The target is a TIGR02444 family protein from an unclassified Nitrospirota bacterium. Its site is mostly helical, with nonpolar side chains interspersed among charged ones.

Target sequence: MPRLSPADAAQNLYAIISHALSGAALEDYGLSVSPAQGDQILRELLSLCLFWAWSALDAGLADKNRDRVWAMLSQRVGDAWAPDLGLPLQDLESYTAELSQRRRLYESLAREGGNPLAIATEAAGFMEAESIIGPEDRLKLLALMVDLVPVDELGAAVEELEIID

Starting minibinder, 77 residues: RRRRGRFGFFLNDPGRRIKRLFRRAIRLIPEIEDPVLKEEMRKQFEELIKQYPDMSDEEFEEALEKFVEYLEEILRQ

This is the structural model for those sequences.
Amino acid sequence: MPRLSPADAAQNLYAIISHALSGAALEDYGLSVSPAQGDQILRELLSLCLFWAWSALDAGLADKNRDRVWAMLSQRVGDAWAPDLGLPLQDLESYTAELSQRRRLYESLAREGGNPLAIATEAAGFMEAESIIGPEDRLKLLALMVDLVPVDELGAAVEELEIID
Amino acid sequence: RRRRGRFGFFLNDPGRRIKRLFRRAIRLIPEIEDPVLKEEMRKQFEELIKQYPDMSDEEFEEALEKFVEYLEEILRQ
Repeated sequence: MPRLSPADAAQNLYAIISHALSGAALEDYGLSVSPAQGDQILRELLSLCLFWAWSALDAGLADKNRDRVWAMLSQRVGDAWAPDLGLPLQDLESYTAELSQRRRLYESLAREGGNPLAIATEAAGFMEAESIIGPEDRLKLLALMVDLVPVDELGAAVEELEIID
Repeated sequence: RRRRGRFGFFLNDPGRRIKRLFRRAIRLIPEIEDPVLKEEMRKQFEELIKQYPDMSDEEFEEALEKFVEYLEEILRQ
């Protein structure tokens, strides 16, 4: 059972997410999108991954330690925004509110009994409804999400976790 | 409060088989040459997915299996 500081736990979760997102080769899934659409898709994938990290933390840790790790993970995402994730720095300021909105959406779906496939399906539907993707890309994006979003790995990472100061 | 059962879904049946069938359908639909039939199958697949919350996992697995078998039949011409 790894005994980690909140910062180290957050880094481990971020590494899982970063690795998963590095495998999101949109062209391999037949997604031929503009650079701006690619950035929007990457942000939505990141938010879905962060929801699952939150969900794992919420299930596995007492509220105080959950919140401590989540704060450090959020900070790490901010630090990595441009250099690792390649996202436009000007978009970071609005991302906190966007992530909160997405987390509430996915939490509501999970509360209704949603499993990882159901939540991915709603995420793809949301992206189509917001015109991030066209209808012809919905199933392609869903395939990508089912393959790449590391639900089970995030769960396993938190299940073994004990937080220390 | 803890949320159980969501993690490990794809590691055990029926979730593991559902994932395989789901991926199979996604790969087969683009192989349909007739664009009208392809669009109809895509629409039917999306409708099946939307019905999942009203089904047990086992019921969904069975429905998905039948849909994949139908796609495979279409592609055998």

Every structure and binding outcome here comes from computation rather than measurement.

At the start, the binder's N-terminal loop lays F7 against target W52 and its neighbours. Helix 1 runs along target L117, L139, L142, A143 and V146, while helix 2 reaches target N115, T121, R138 and L139. Each change is made to the best binder so far, called the template.

Binder R3, in the loop, only brushes target D58 and A59. Is the R3F design predicted to bind less well than the starting template?

Result: No, it is predicted to bind better, and R3F is kept. F3 rests against target A110, and binder F22 and E46 gain contacts with target A143 and L139, respectively. The ring probably covers nonpolar surface that the flexible, charged arginine leaves unused.

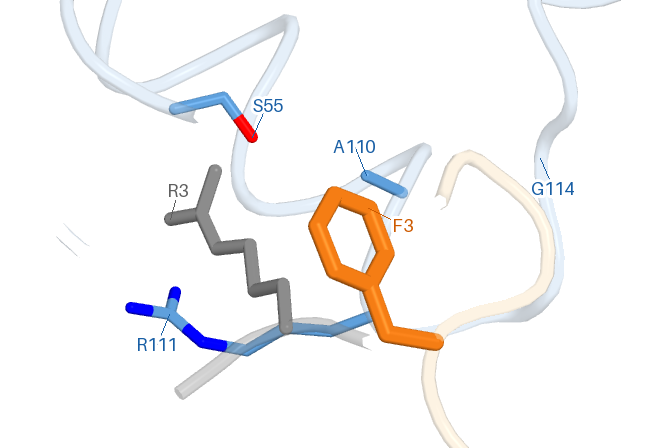
R3F is overlaid with the old side chain in gray, the new one in orange, and target S55, A110, R111 and G114 in blue. In every panel, a dashed line is a polar contact in that particular model; the text follows the consensus of the predictions, so the two can differ.

Next along the loop, binder R4 has no lasting contact with the target. If R4L were the only difference from the template, would predicted binding remain the same?

Result: No, it is expected to decrease, so the template stays. L4 meets target G155, A156 and E159, while binder F3 leaves target A110 for W52, A56 and G155. The new contacts may not repay this rearrangement of the loop.

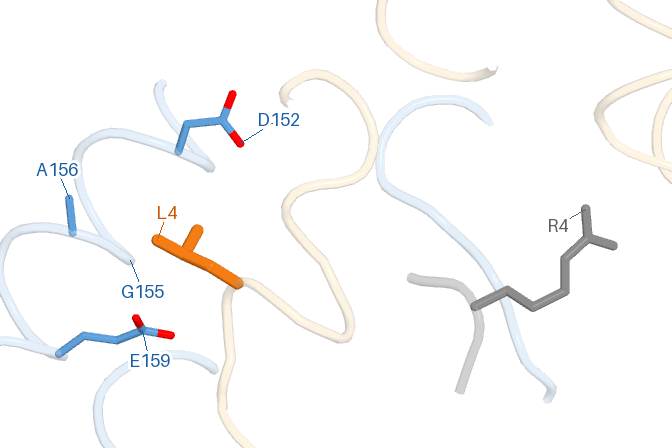
R4L is overlaid beside target D152, G155, A156 and E159.

Binder P30 sits in helix 1, without a consistent partner on the target. How does P30I alter the modelled interaction?

Result: The modelled interaction is enhanced, and P30I joins the template. The pose shifts, I30 settles against target L139 and K140, and binder R23, I26 and I29 gain contacts. Isoleucine probably extends the helix's nonpolar face, and it also restores the backbone NH that proline lacks.

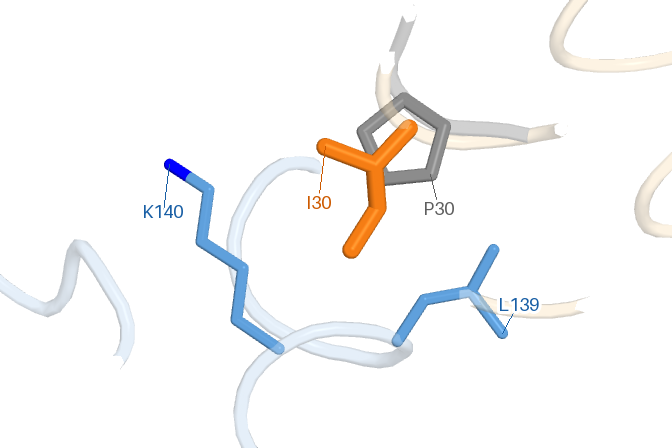
P30I is overlaid beside target L139 and K140.

In this template, binder F9 in the loop just grazes target D152. Is the F9P design expected to bind less well?

Result: Yes, predicted binding weakens, and F9 stays. P9 only skims target W52 and S55, and in the shifted pose binder F7 loses target S55, A56 and V151. Proline's restricted backbone may hinder the loop from placing its other side chains.

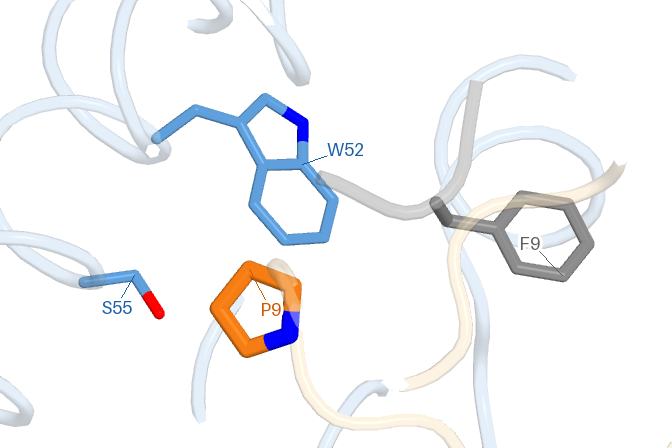
F9P is overlaid near target W52 and S55.

Binder F10, also in the loop, lies against target P116, L117 and D152, and its backbone hydrogen-bonds to that aspartate. With F10G as the only difference, would predicted binding remain the same?

Result: Yes, it is predicted to stay about the same, and the template keeps F10. G10 holds no steady contact, the pose shifts, and binder F7 loses target W52, S55 and A56. Binder R1 gains a salt bridge and a hydrogen bond to target D58, which may compensate.

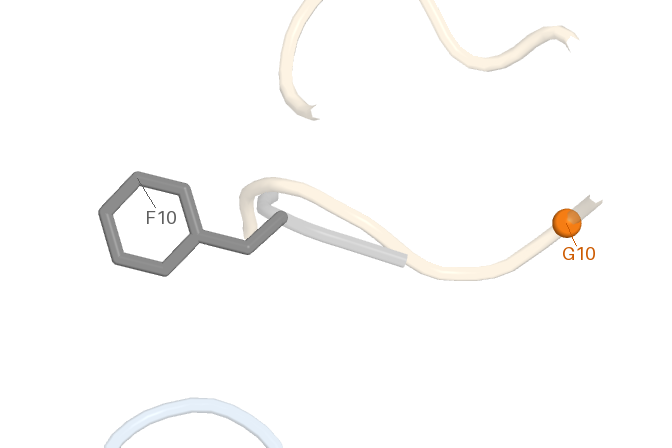
F10G is overlaid, with no target residue close enough to draw.

Binder F10 touches target P116, L117 and D152, and binder I30 touches target L139 and K140. In helix 2, binder R42 leans on target L139 near the like-charged R138, while binder E46 touches target T121 and forms a salt bridge with R138. What does F10L+I30Q+R42A+E46K do to the modelled interaction?

Result: It is greatly diminished in the prediction, and none of the changes is kept. L10 touches target P116, V151 and D152, but Q30 and A42 scarcely reach the target, and K46 loses the salt bridge. Less cover for target L139 and a reversed charge near R138 are plausible causes, though neither is isolated.

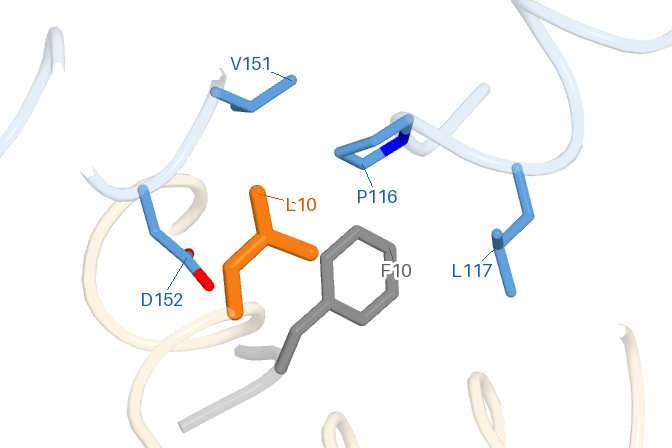
F10L is shown with target P116, L117, V151 and D152.

The ring of binder F7 nestles among target W52, S55, A56, V151 and G155. Is the F7N design predicted to bind less well than the template?

Result: Yes, it is predicted to bind less well, so F7 stays. N7 finds no stable partner, the pose shifts, and binder F10 loses target P116 and L117. A small polar amide seems a poor substitute for a ring on this largely nonpolar patch.

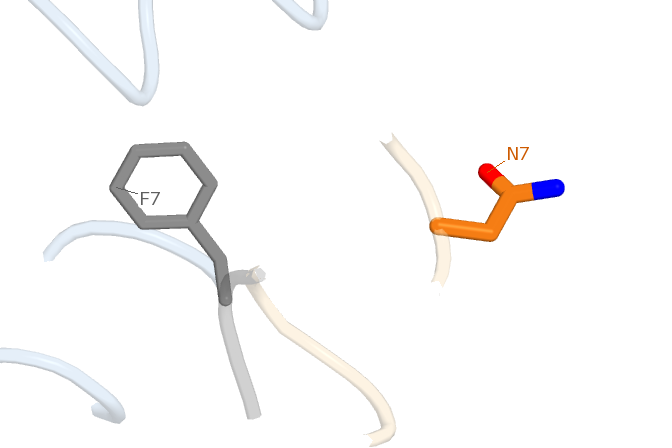
F7N is overlaid, with no target residue near enough to appear.

Binder F22, in helix 1, sits against target L117, L142 and V146. Binder F10 also reaches target L117, while binder I30 and E46 meet target L139 and R138, respectively. Would predicted binding remain the same with F10V+F22S+I30D+E46W?

Result: No, it is expected to fall sharply, and the template stands. The binder cannot be placed reliably, so its new contacts are unknown. Making helix 1's nonpolar face polar while removing a salt bridge could explain the fall, but no single change can be blamed.

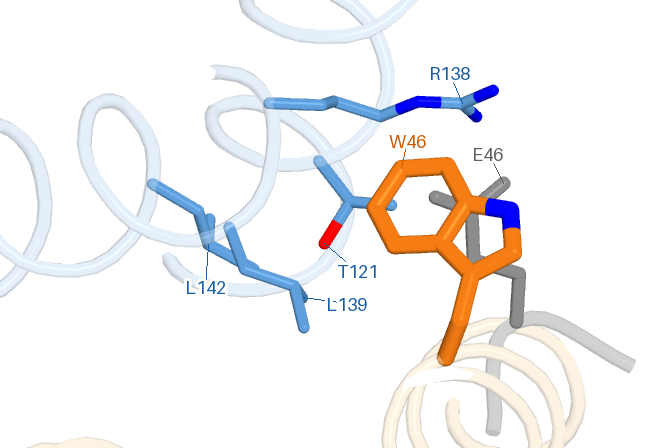
E46W is shown with target T121, R138, L139 and L142.

Binder L11, in the loop, rests on target D152. How does L11P alter the modelled interaction?

Result: Its predicted strength is essentially unaltered, and L11 stays. The pose shifts and P11 meets target W52. Binder F7 loses target W52, A56 and V151, while binder F10 moves onto target W52, S55 and A56. One phenylalanine appears to stand in for the other.

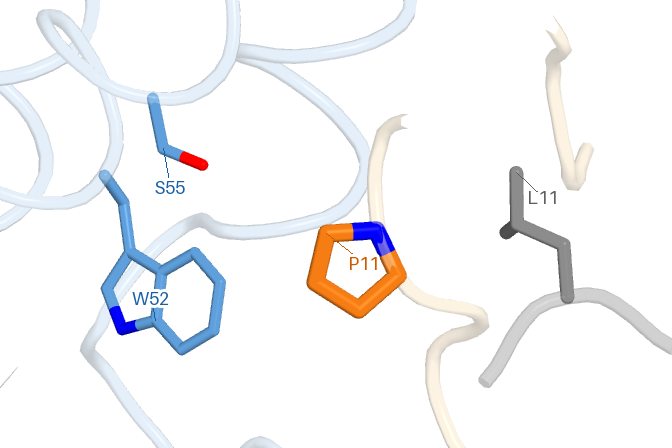
L11P is overlaid beside target W52 and S55.

Binder I18, in helix 1, makes only glancing contact with target L117. Is the I18M design expected to bind less well than the template?

Result: Yes, modelled binding is weaker, and I18 stays. M18 sits more fully against target L117, binder Y52 gains a hydrogen bond to target N115, and binder R1 approaches the like charge of target R66. These mixed contacts do not clearly explain the loss.

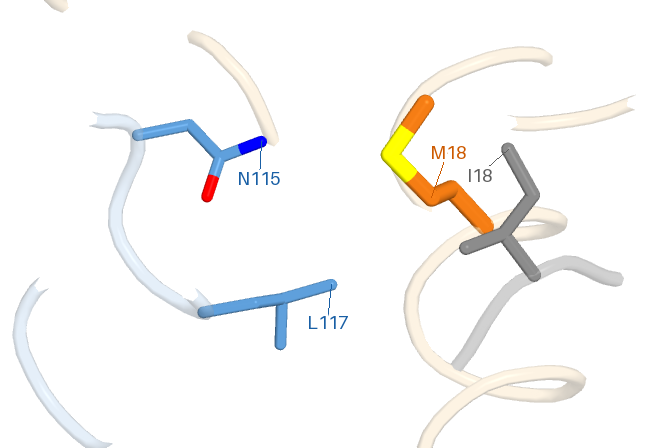
I18M is shown with target N115 and L117.

In the template, binder R1 has no steady partner and binder F3 only brushes target S55 and A59. Binder K19, in helix 1, touches target V146, and binder E46 meets target T121 and R138. With R1I+F3K+K19W+E46S, would predicted binding remain the same?

Result: No, it is expected to decrease, and the design is set aside. In a different pose, W19 spreads over target P116, L117, V146, V149 and V151. I1 and K3 hold no lasting contacts, and S46 only grazes target L139. Losing the salt bridge and the F3 ring may contribute, but the effects cannot be separated.

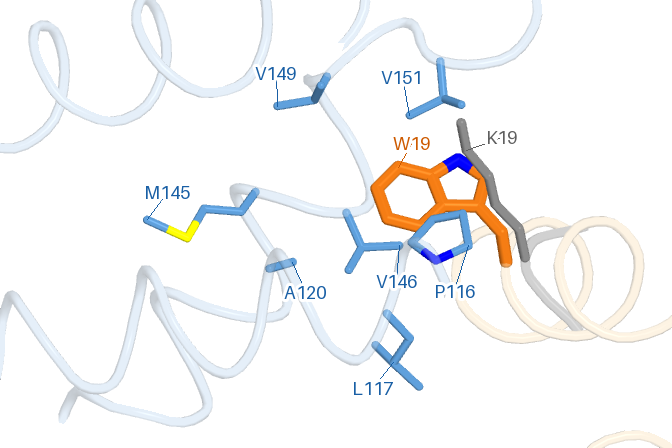
K19W is overlaid among target P116, L117, A120, M145, V146, V149 and V151.

Binder P53, in helix 2, lightly touches target G113. What does P53A do to the modelled interaction?

Result: The modelled interaction is enhanced, and P53A enters the template. A53 itself only skims target E112 and G113, while binder F3 gains contact with target S55 and binder R42 with target R138. Alanine suits a helix better than proline does, so the benefit may come through the backbone.

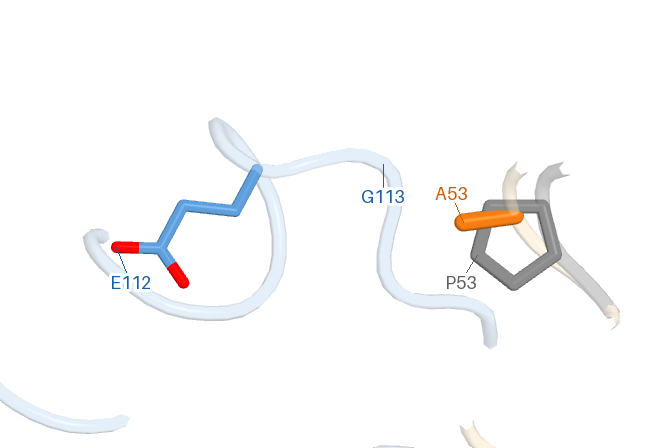
P53A is shown with target E112 and G113.

Binder R4 now lies against target A59 and hydrogen-bonds to its backbone. On this template, is the R4L design predicted to bind less well?

Result: No, it is predicted to bind about as well, and the template is unchanged. L4 still touches target A59 without the hydrogen bond, and binder R6 loses its bond to the backbone of target G114. This time binder F3 keeps its contacts, which may be why the same change is tolerated.

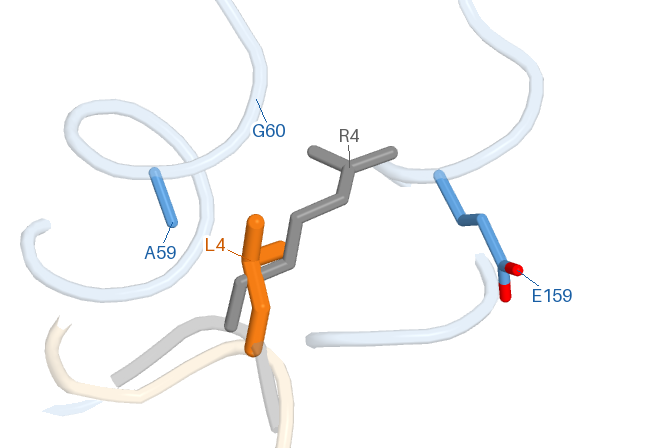
R4L is shown with target A59, G60 and E159.

In the loop, the backbones of binder G8 and F10 both hydrogen-bond to target D152, and the F10 ring covers target P116 and L117. Binder I29 in helix 1 and R42 in helix 2 both lean on target L139, with R42 also touching target R138. If G8K+F10T+I29W+R42M were applied to the template, would predicted binding remain the same?

Result: No, it is expected to drop steeply, and none of the changes is kept. No trustworthy arrangement of the complex emerges, so the new contacts cannot be described. Replacing the flexible glycine may disturb the loop at target D152, and tryptophan may crowd target L139, but these are guesses about changes made together.

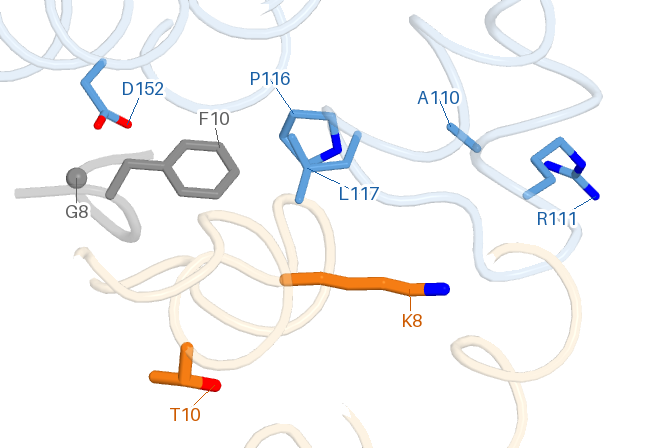
F10T and G8K are laid onto the template's pose, with target A110, R111, P116, L117 and D152.

Binder R4 contacts target A59, while binder R27 and E31, in helix 1, have no regular partners on the target. Binder I49, in helix 2, touches target A118 and T121. How does R4N+R27D+E31D+I49V alter the modelled interaction?

Result: It is enhanced in the prediction, and all four changes are carried forward. N4, D27 and D31 form no lasting contacts with the target, and V49 keeps target A118 but loses T121. Binder R6 also loses its hydrogen bond to target G114. The contacts do not explain the gain, and no one change can take the credit.

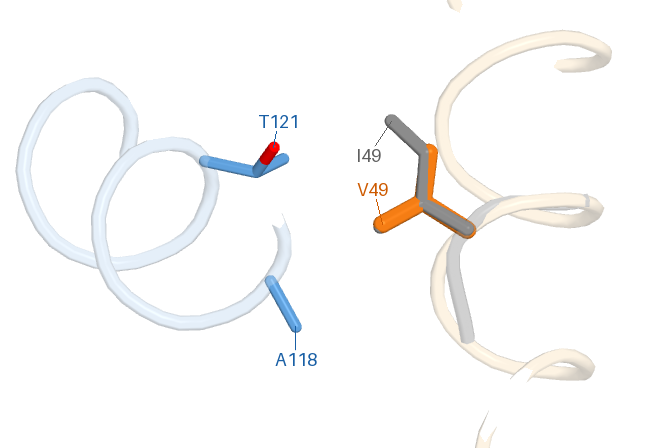
I49V is shown with target A118 and T121.

Binder K19, in helix 1, rests against target V146. Is the K19P design predicted to bind less well than the template?

Result: Yes, it is predicted to bind less well, and K19 stays. P19 loses target V146 and only brushes target L117. As the pose shifts, binder F3 trades target A110 for A56 and G155, and binder F7 trades target S55 and A56 for P116. Proline lacks lysine's reach and may distort the helix, unsettling the loop as well.

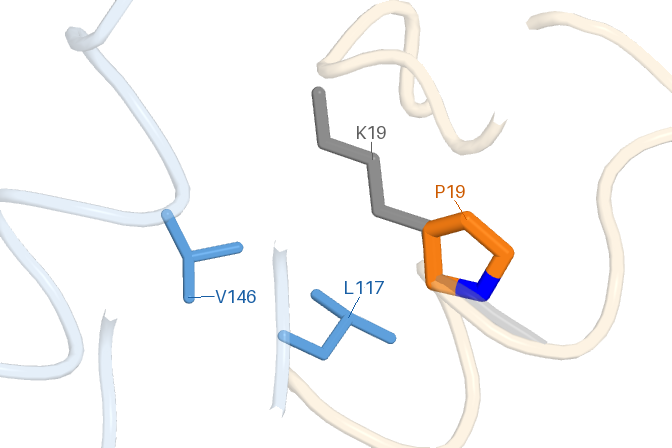
K19P is shown with target L117 and V146.

Binder P35, in helix 2, has no regular partner on the target. If P35K were the only difference from the template, would predicted binding remain the same?

Result: Yes, it is expected to stay about the same, and the template keeps P35. K35 does not engage the target either. This position probably lies too far from the interface for the swap to matter.

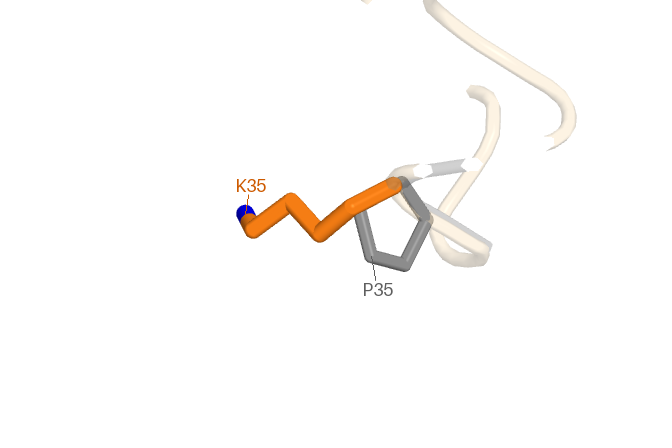
P35K is shown, with no target residue close enough to include.

The best design is the last template, which carries R3F+R4N+R27D+P30I+E31D+I49V+P53A. It is predicted to bind far better than the starting minibinder, and its interface is modelled with confidence.

Final sequence: RRFNGRFGFFLNDPGRRIKRLFRRAIDLIIDIEDPVLKEEMRKQFEELVKQYADMSDEEFEEALEKFVEYLEEILRQ

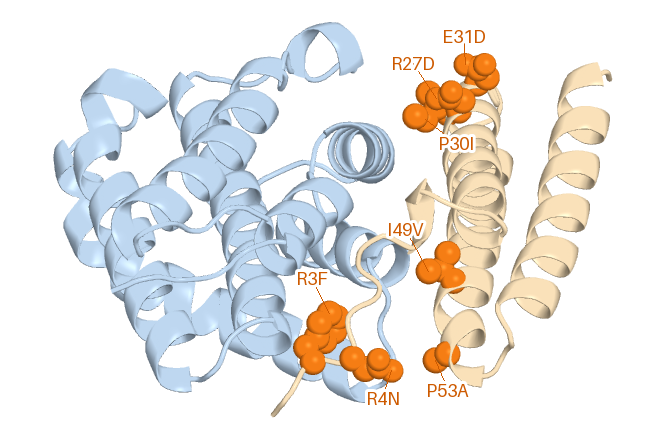
The whole final complex is shown with the target in pale blue, the binder in pale orange, and the side chains that differ from the start as orange spheres.

Against this target, the predictions favor a continuous nonpolar face on binder helix 1. Binder F22, I26, I29 and I30 together cover target L117, L139, L142, A143 and V146, and isoleucine in place of proline at position 30 helps on its own. Oppositely charged pairs border this patch: binder R23 with target D147, and binder E46 with target R138. Designs that put polar residues on the nonpolar face or replace E46 fare worse in the predictions, although each carries other changes too.

In the binder's loop, the predictions favor a ring at position 3, near target A110, and another at position 7, on the patch around target W52. Binder G8 offers its backbone to target D152, and binder F10 covers target P116 and L117. The loop can rearrange to absorb F10G or L11P, but asparagine at position 7 and proline at position 9 are best avoided.

In the binder's helices, the predictions favor keeping proline out of positions 19, 30 and 53, at or beside the interface, while replacing it with lysine at position 35 makes little difference. Extra contact alone is no guarantee of a gain: I18M and the first R4L design both touch more of the target at the changed position, yet both are predicted to bind less well.